# A minibinder against an Acinetobacter PIN domain nuclease

The starting design was a helical minibinder of 66 residues, modelled with its second helix lying across the target, a PIN domain nuclease from an Acinetobacter toxin-antitoxin system.

Target sequence: MRILIDTHILLWALHAPEKLSEKQIHALENSANQIFVSSISIAELMIKCSIGKLQIDGNLLDFVQQLGFEYLDYNAQSAMGLKDLPFIHRDPFDRMLITQANYHHCILMSNDEVIQRYDCKVF

Starting binder: VSDEWRELRERYERLERAAEPGSREVRRLTFFARLYLERPGEESRPRLVSVLRRLREVVKREAAAQ

Co-folded model of the target and the binder:
Amino acid sequence: MRILIDTHILLWALHAPEKLSEKQIHALENSANQIFVSSISIAELMIKCSIGKLQIDGNLLDFVQQLGFEYLDYNAQSAMGLKDLPFIHRDPFDRMLITQANYHHCILMSNDEVIQRYDCKVF
Amino acid sequence: VSDEWRELRERYERLERAAEPGSREVRRLTFFARLYLERPGEESRPRLVSVLRRLREVVKREAAAQ
Repeated sequence: MRILIDTHILLWALHAPEKLSEKQIHALENSANQIFVSSISIAELMIKCSIGKLQIDGNLLDFVQQLGFEYLDYNAQSAMGLKDLPFIHRDPFDRMLITQANYHHCILMSNDEVIQRYDCKVF
Repeated sequence: VSDEWRELRERYERLERAAEPGSREVRRLTFFARLYLERPGEESRPRLVSVLRRLREVVKREAAAQ
């Protein structure tokens, strides 16, 4: 499977794997799955660090690479998808992730039930 | 740390040394194994055992290919 993980799933995979469901942890551990980490999630985490709401020890990009996950840059084509995306919730990071998952034909892994209301493949 | 967790850590260390570094499979399995080893407990134990079994299968496959 081609799986794009959201920001919370990324944090939990790095620091709190007990918060992942059994299905989620098995999918992340399975090397047959391509696991993508969005540049949007990196930006969200760095913003939280810059305002003092989060502390990450070490280099986040190194951890993603050690996990054998792949980066996915938020490109202009993904961003164009925001125009036609319904405004179901207000989190711009989640809306950008949905457009990215759709553009790249990824399954989006998230615990946010609001995402299921979008036209998006959800894990 | 229990004797069980010491044995699991020793098993990991042997498998990690035997595995060919750099593959996505090895990197992913070793990362999660280390993560679970740092969190002894009932939730981590079956996950760690599962990851170690899979890492052993990788080591066996790599040895057979040589």

On helix 2, binder F31, F32 and L35 covered a largely nonpolar patch that included target L14, P17, I25, L28 and L67. Binder R28 hydrogen-bonded to the target backbone at N30, N33, L67 and G68. From helix 3, R47 and R54 formed salt bridges with target E22 and E29, respectively.

All structures and effects described here were computed, and no binding was measured. Each design was compared with the parent sequence, meaning the best one found up to that point.

## Helix 2 and the nonpolar patch

Design 1 carried E25Q/F31V, and the prediction was that binding went up. Binder E25 had only rested against target S31, whereas Q25 hydrogen-bonded to that serine and to the backbone at E29 and S31. An amide can donate hydrogen bonds where a carboxylate cannot. The smaller V31 kept target Q66 and L67 and exchanged L14 for F63. Binder R24 lost its salt bridge to target E70. Neither substitution could be credited alone, and the pair became the parent sequence.

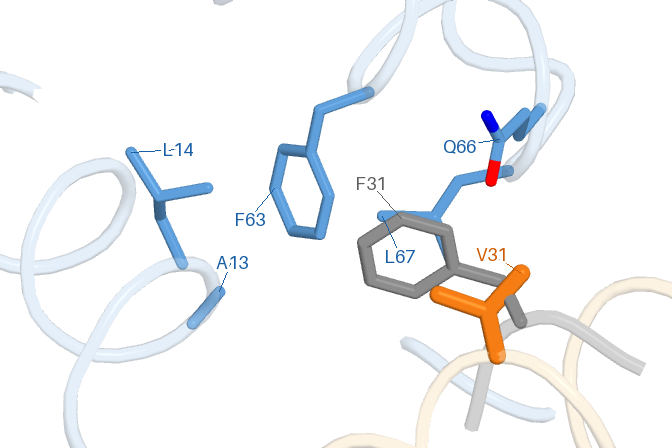
F31V beside target L14, F63, Q66 and L67, with the old side chain in gray, the new one in orange and target residues in blue. Only one of the repeated predictions is pictured each time, with dashes for its possible hydrogen bonds; the description keeps to bonds found in a majority of the models.

With L35M in design 2, predicted binding held roughly steady. The leucine had lain against target P17 and F63, and the flexible methionine kept both while also reaching L14. A little more nonpolar contact apparently offered no advantage, and the parent sequence stayed as it was.

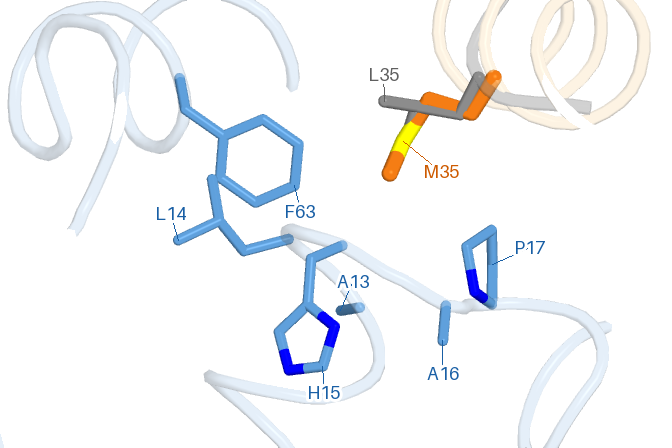
L35M with target L14, P17 and F63.

In the R27N/V31Q variant, design 3, the binder's modelled hold on the target was far weaker. Binder R27 had leaned on target Q66, and V31 on F63, Q66 and L67. The variant could not be placed reliably, so its contacts were unknown. A polar amide may have suited the nonpolar patch poorly, but the shortened side chain at 27 could also have contributed.

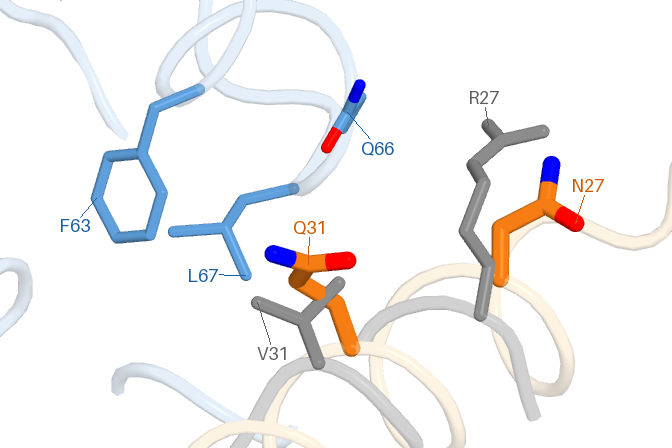
V31Q and R27N near target F63, Q66 and L67.

## Polar contacts from helices 2 and 3

For design 4, R47F, the prediction was a steep drop in binding. In the parent sequence, R47 touched target E18 and hydrogen-bonded to the backbone at E18 and L20. Phenylalanine has no side-chain donor for such bonds, a plausible reason why no dependable binding position emerged.

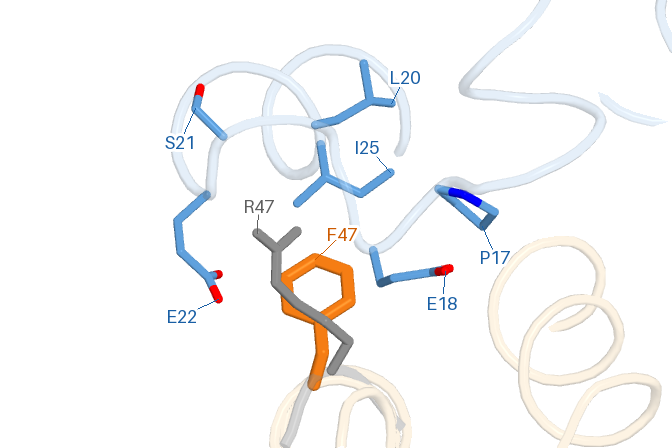
R47F near target E18, L20 and E22, with the variant laid onto the earlier design's pose.

With Q25K/R54H in design 5, computed binding weakened sharply, and the placement of the binder was uncertain. The substitutions removed the amide that bonded to target E29 and S31, along with the arginine that bonded to target H26 and paired with E29. Lysine cannot both donate and accept as an amide does, and histidine is shorter than arginine and usually neutral. Either change could have been responsible.

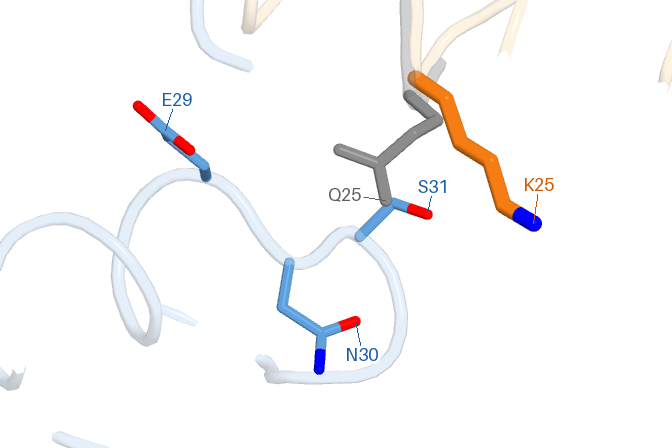
Q25K beside target E29, N30 and S31.

## The edges of the patch

In the L35Q variant, design 6, the binder's predicted hold was stronger. Glutamine preserved the leucine's contacts with target P17 and F63 and added a hydrogen bond to the backbone of L14. Methionine had reached L14 without benefit, which suggested that the hydrogen bond made the difference. A polar tip can pay its way beside a nonpolar surface if it finds a partner. L35Q joined the parent sequence.

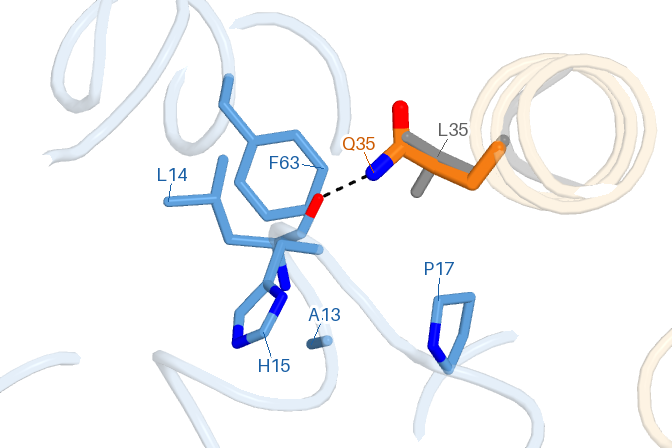
L35Q with target L14, P17 and F63.

The prediction for design 7, L29V/R47L, was that binding fell steeply. Binder L29 had rested on target E29, while R47 had bonded to the target backbone at E18 and L20. The model found no convincing arrangement for the variant. Leucine, like phenylalanine, could not supply the arginine's hydrogen bonds, although the valine might have shared the blame.

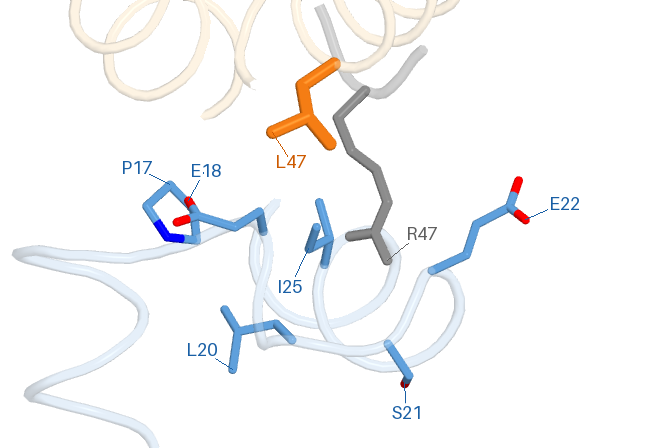
R47L near target E18, L20 and E22.

With L29V alone in design 8, predicted binding weakened. Valine still touched target E29, and the salt bridge that disappeared lay elsewhere, between binder E43 and target K19. The local contacts did not explain the decline, though valine does favor a helix less than leucine. The loss was milder than in design 7, implying that R47L had added a cost of its own.

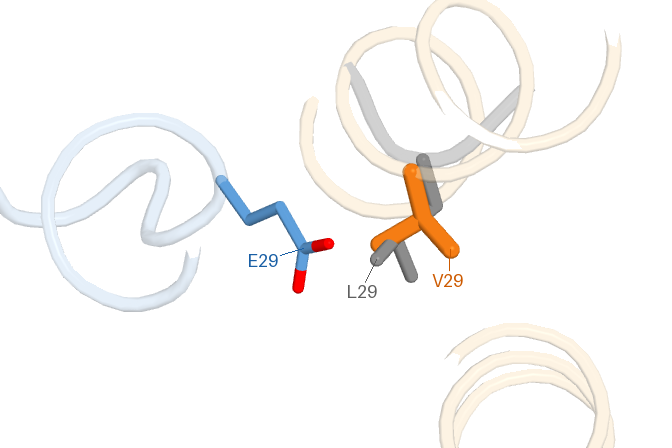
L29V against target E29.

In the Y36F variant, design 9, the modelled hold on the target was much weaker. Phenylalanine retained the tyrosine's contacts with target P17 and E18 and added I25. Farther along the helix, however, binder Q25 lost its hydrogen bonds to target E29 and S31. The tyrosine had no steady hydrogen bond to the target in the parent sequence, so why its hydroxyl mattered was unclear. It may have influenced how the helix was seated.

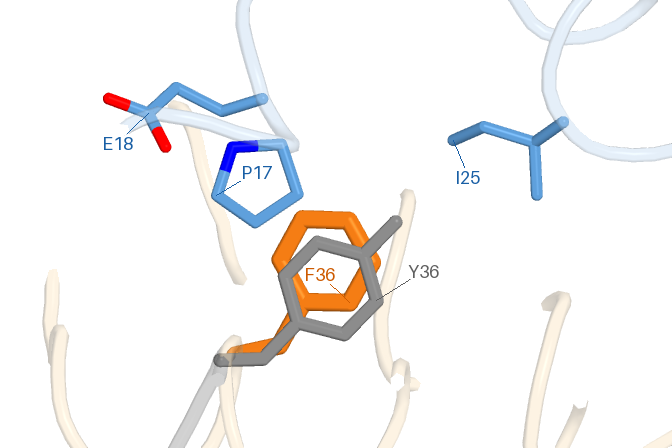
Y36F with target P17, E18 and I25.

Design 10 combined Y36F/V58R, and binding was predicted to be far down. F36 again picked up target I25, while binder F32 lost both P17 and I25. Position 58, on helix 3, made no lasting target contact as either valine or arginine. Since Y36F had been very costly alone, it was probably enough to account for this result.

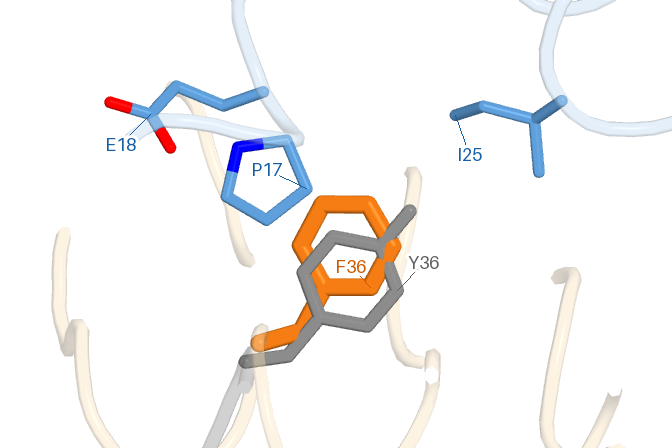
Y36F beside target P17, E18 and I25.

## The target's loops

With R28L/E43P in design 11, computed binding weakened greatly, and the binder had no well-defined position. Binder R28 had hydrogen-bonded to the target backbone at L28, N30, N33 and L67. The broad guanidinium group of arginine can serve several carbonyls at once, and leucine can serve none. Proline also removed the salt bridge from binder E43 to target K19 and would have constrained the binder's loop, so the loss could not be assigned to R28L alone.

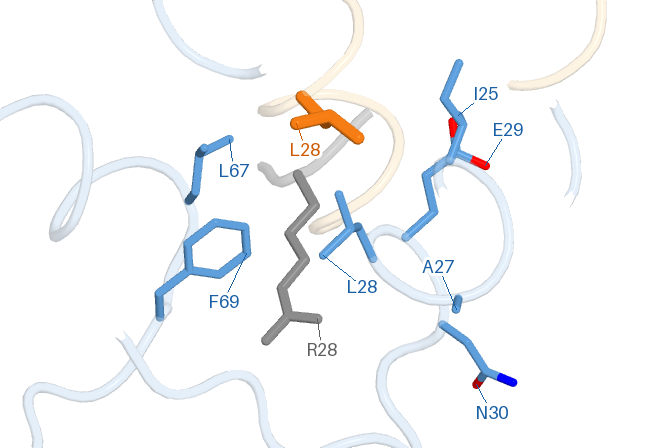
R28L among target L28, E29, N30, L67 and F69.

In the R24N/R39P variant, design 12, the predicted hold was far weaker. Binder position 24 only grazed target S31 before and after. R39, in the loop following helix 2, had bonded to the backbone of target H15, lain against H15 and A16, and formed a salt bridge with E18. Proline kept none of these contacts, and the link from binder E43 to target K19 also vanished. R39P was therefore the likelier cause, though it was not tested separately.

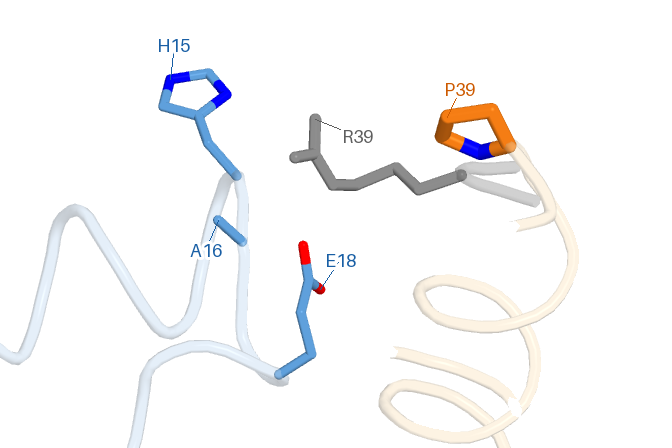
R39P near target H15, A16 and E18.

For design 13, R24L/V58R, the prediction was that binding rose. Leucine settled against target S31, which the arginine had merely brushed, while position 58 again stayed out of steady contact. Binder R28 gained a backbone hydrogen bond to target G68 and gave up the one to L28. Closer packing at 24 offered a possible explanation, but an indirect effect of R58 could not be excluded. Both substitutions entered the parent sequence.

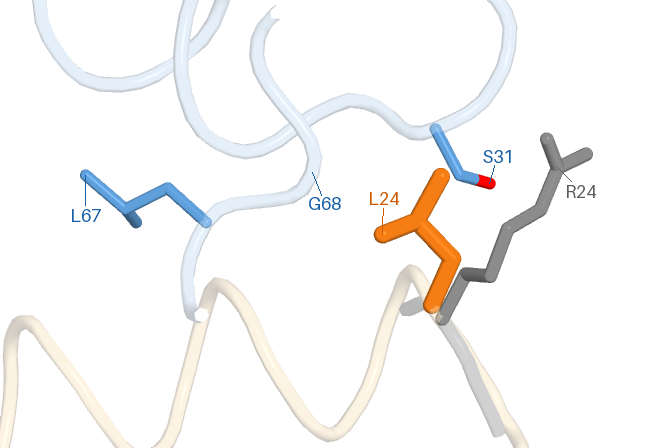
R24L with target S31, L67 and G68.

## Helix 3 and the center of the interface

With S44F/R54M in design 14, modelled binding weakened drastically, leaving no trustworthy picture of the complex. Binder S44 had scarcely reached target E18, while R54 had engaged H26 and E29. Methionine preserved much of the arginine's length but lacked its charge and hydrogen-bond donors. The bulky phenylalanine might also have crowded the interface, and the two effects could not be separated.

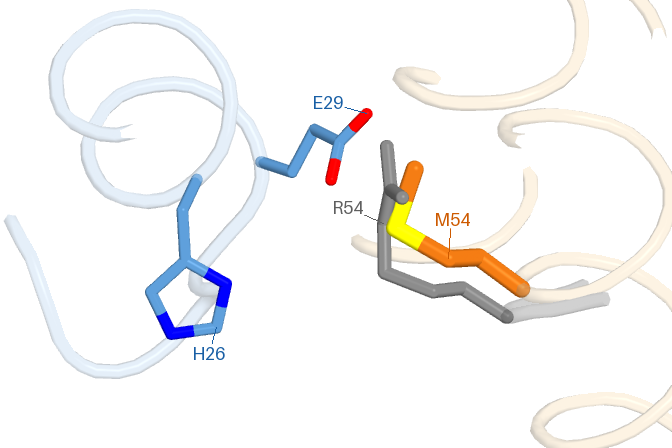
R54M beside target H26 and E29.

In the V31I/Q35E variant, design 15, the binder's predicted hold was much weaker. The binder took up a different position, although I31 still met target F63, Q66 and L67. E35 kept F63 but lost P17 and the backbone hydrogen bond to L14. Charged glutamate cannot donate to a carbonyl and is costly to bury, which could explain the shift. The extra bulk of isoleucine may have contributed too.

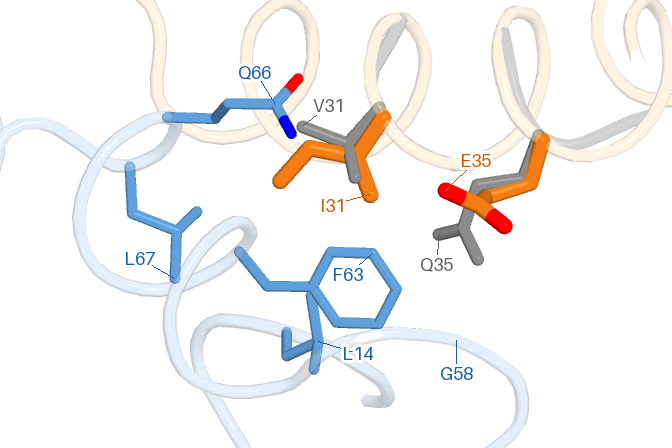
V31I and Q35E near target L14, F63, Q66 and L67, with the old binder laid onto the new pose.

The prediction for design 16, F32M, was a large fall in binding. The binder's phenylalanine had spanned target A13, P17, I25, L28, E29 and L67, whereas methionine reached only L28 and L67. Binder R47 also lost its contacts with target E18. Being nonpolar was apparently not enough here, and the broad, rigid ring seemed necessary to fill the site.

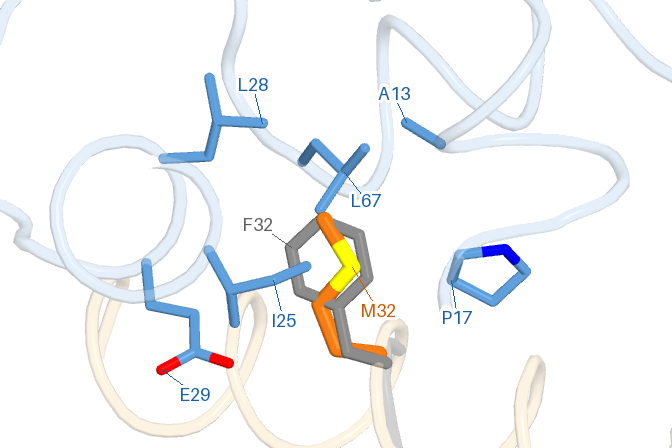
F32M among target A13, P17, I25, L28, E29 and L67.

With L29V/R47L in design 17, now on the updated parent sequence, computed binding again weakened severely. This time the contacts could be read. Binder V29 still touched target E29 and L47 still touched E18, but the backbone hydrogen bonds to E18 and L20 were gone. Binder R39 lost its salt bridge to target E18 as well. This supported the inference that position 47 needed hydrogen-bond donors, with the caveat that L29V carried its own penalty.

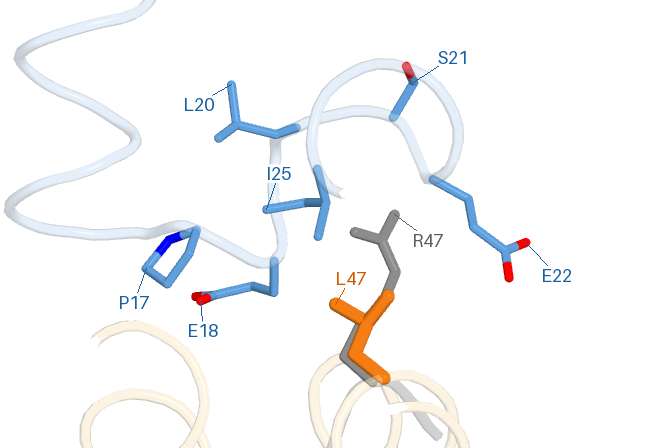
R47L beside target E18, L20 and E22.

In the E43A/R54Q variant, design 18, the predicted hold was weaker. Alanine stayed against target E18 and removed a close approach between negative charges. Glutamine at 54 hydrogen-bonded to target E29 but lost the arginine's salt bridge and its contacts with H26. Any relief at 43 may have been outweighed by these losses, although neither substitution was tried alone.

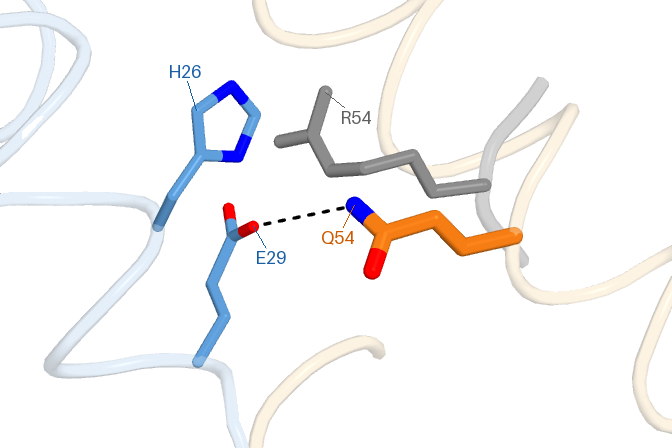
R54Q with target H26 and E29.

## The assembled interface

The best sequence overall was design 13, carrying R24L/E25Q/F31V/L35Q/V58R. It was predicted to bind far better than the starting design, and its interface was modelled with confidence.

Final binder: VSDEWRELRERYERLERAAEPGSLQVRRLTVFARQYLERPGEESRPRLVSVLRRLRERVKREAAAQ

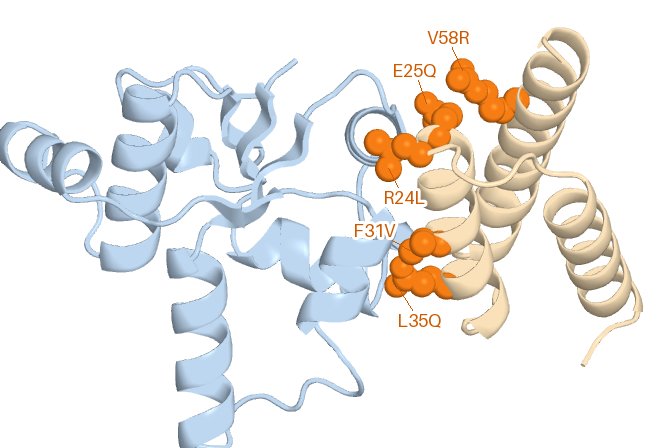
The whole final complex, with the target in pale blue, the binder in pale orange and the side chains that differ from the start as orange spheres.

## What the target asked of a binder

The predictions favored a well-filled nonpolar center surrounded by hydrogen bonds to the target backbone. At the center, binder position 32 called for an aromatic ring spanning target P17, I25, L28 and L67. Position 35 did best with glutamine, which both packed and bonded to target L14. Tyrosine was preferred to phenylalanine at 36, and leucine to valine at 29. Valine at 31, glutamine at 25, leucine at 24 and arginine at 58 belonged to the favored sequence, but each arrived as part of a pair.

Around that center, the predictions favored keeping the binder's arginines: R28 for the target backbone near N30 and L67, R39 for H15 and E18, R47 for the backbone at E18 and L20, and R54 for H26 and E29. Only R47 was replaced on its own, so the case for the others was less direct.

The changes to avoid, on this computed evidence, were removing those hydrogen-bond donors, replacing the ring at 32 with a flexible chain and dropping the hydroxyl at 36. Designs with glutamine at 31, glutamate at 35 or proline in the contacting loop also fared poorly, though always alongside another substitution.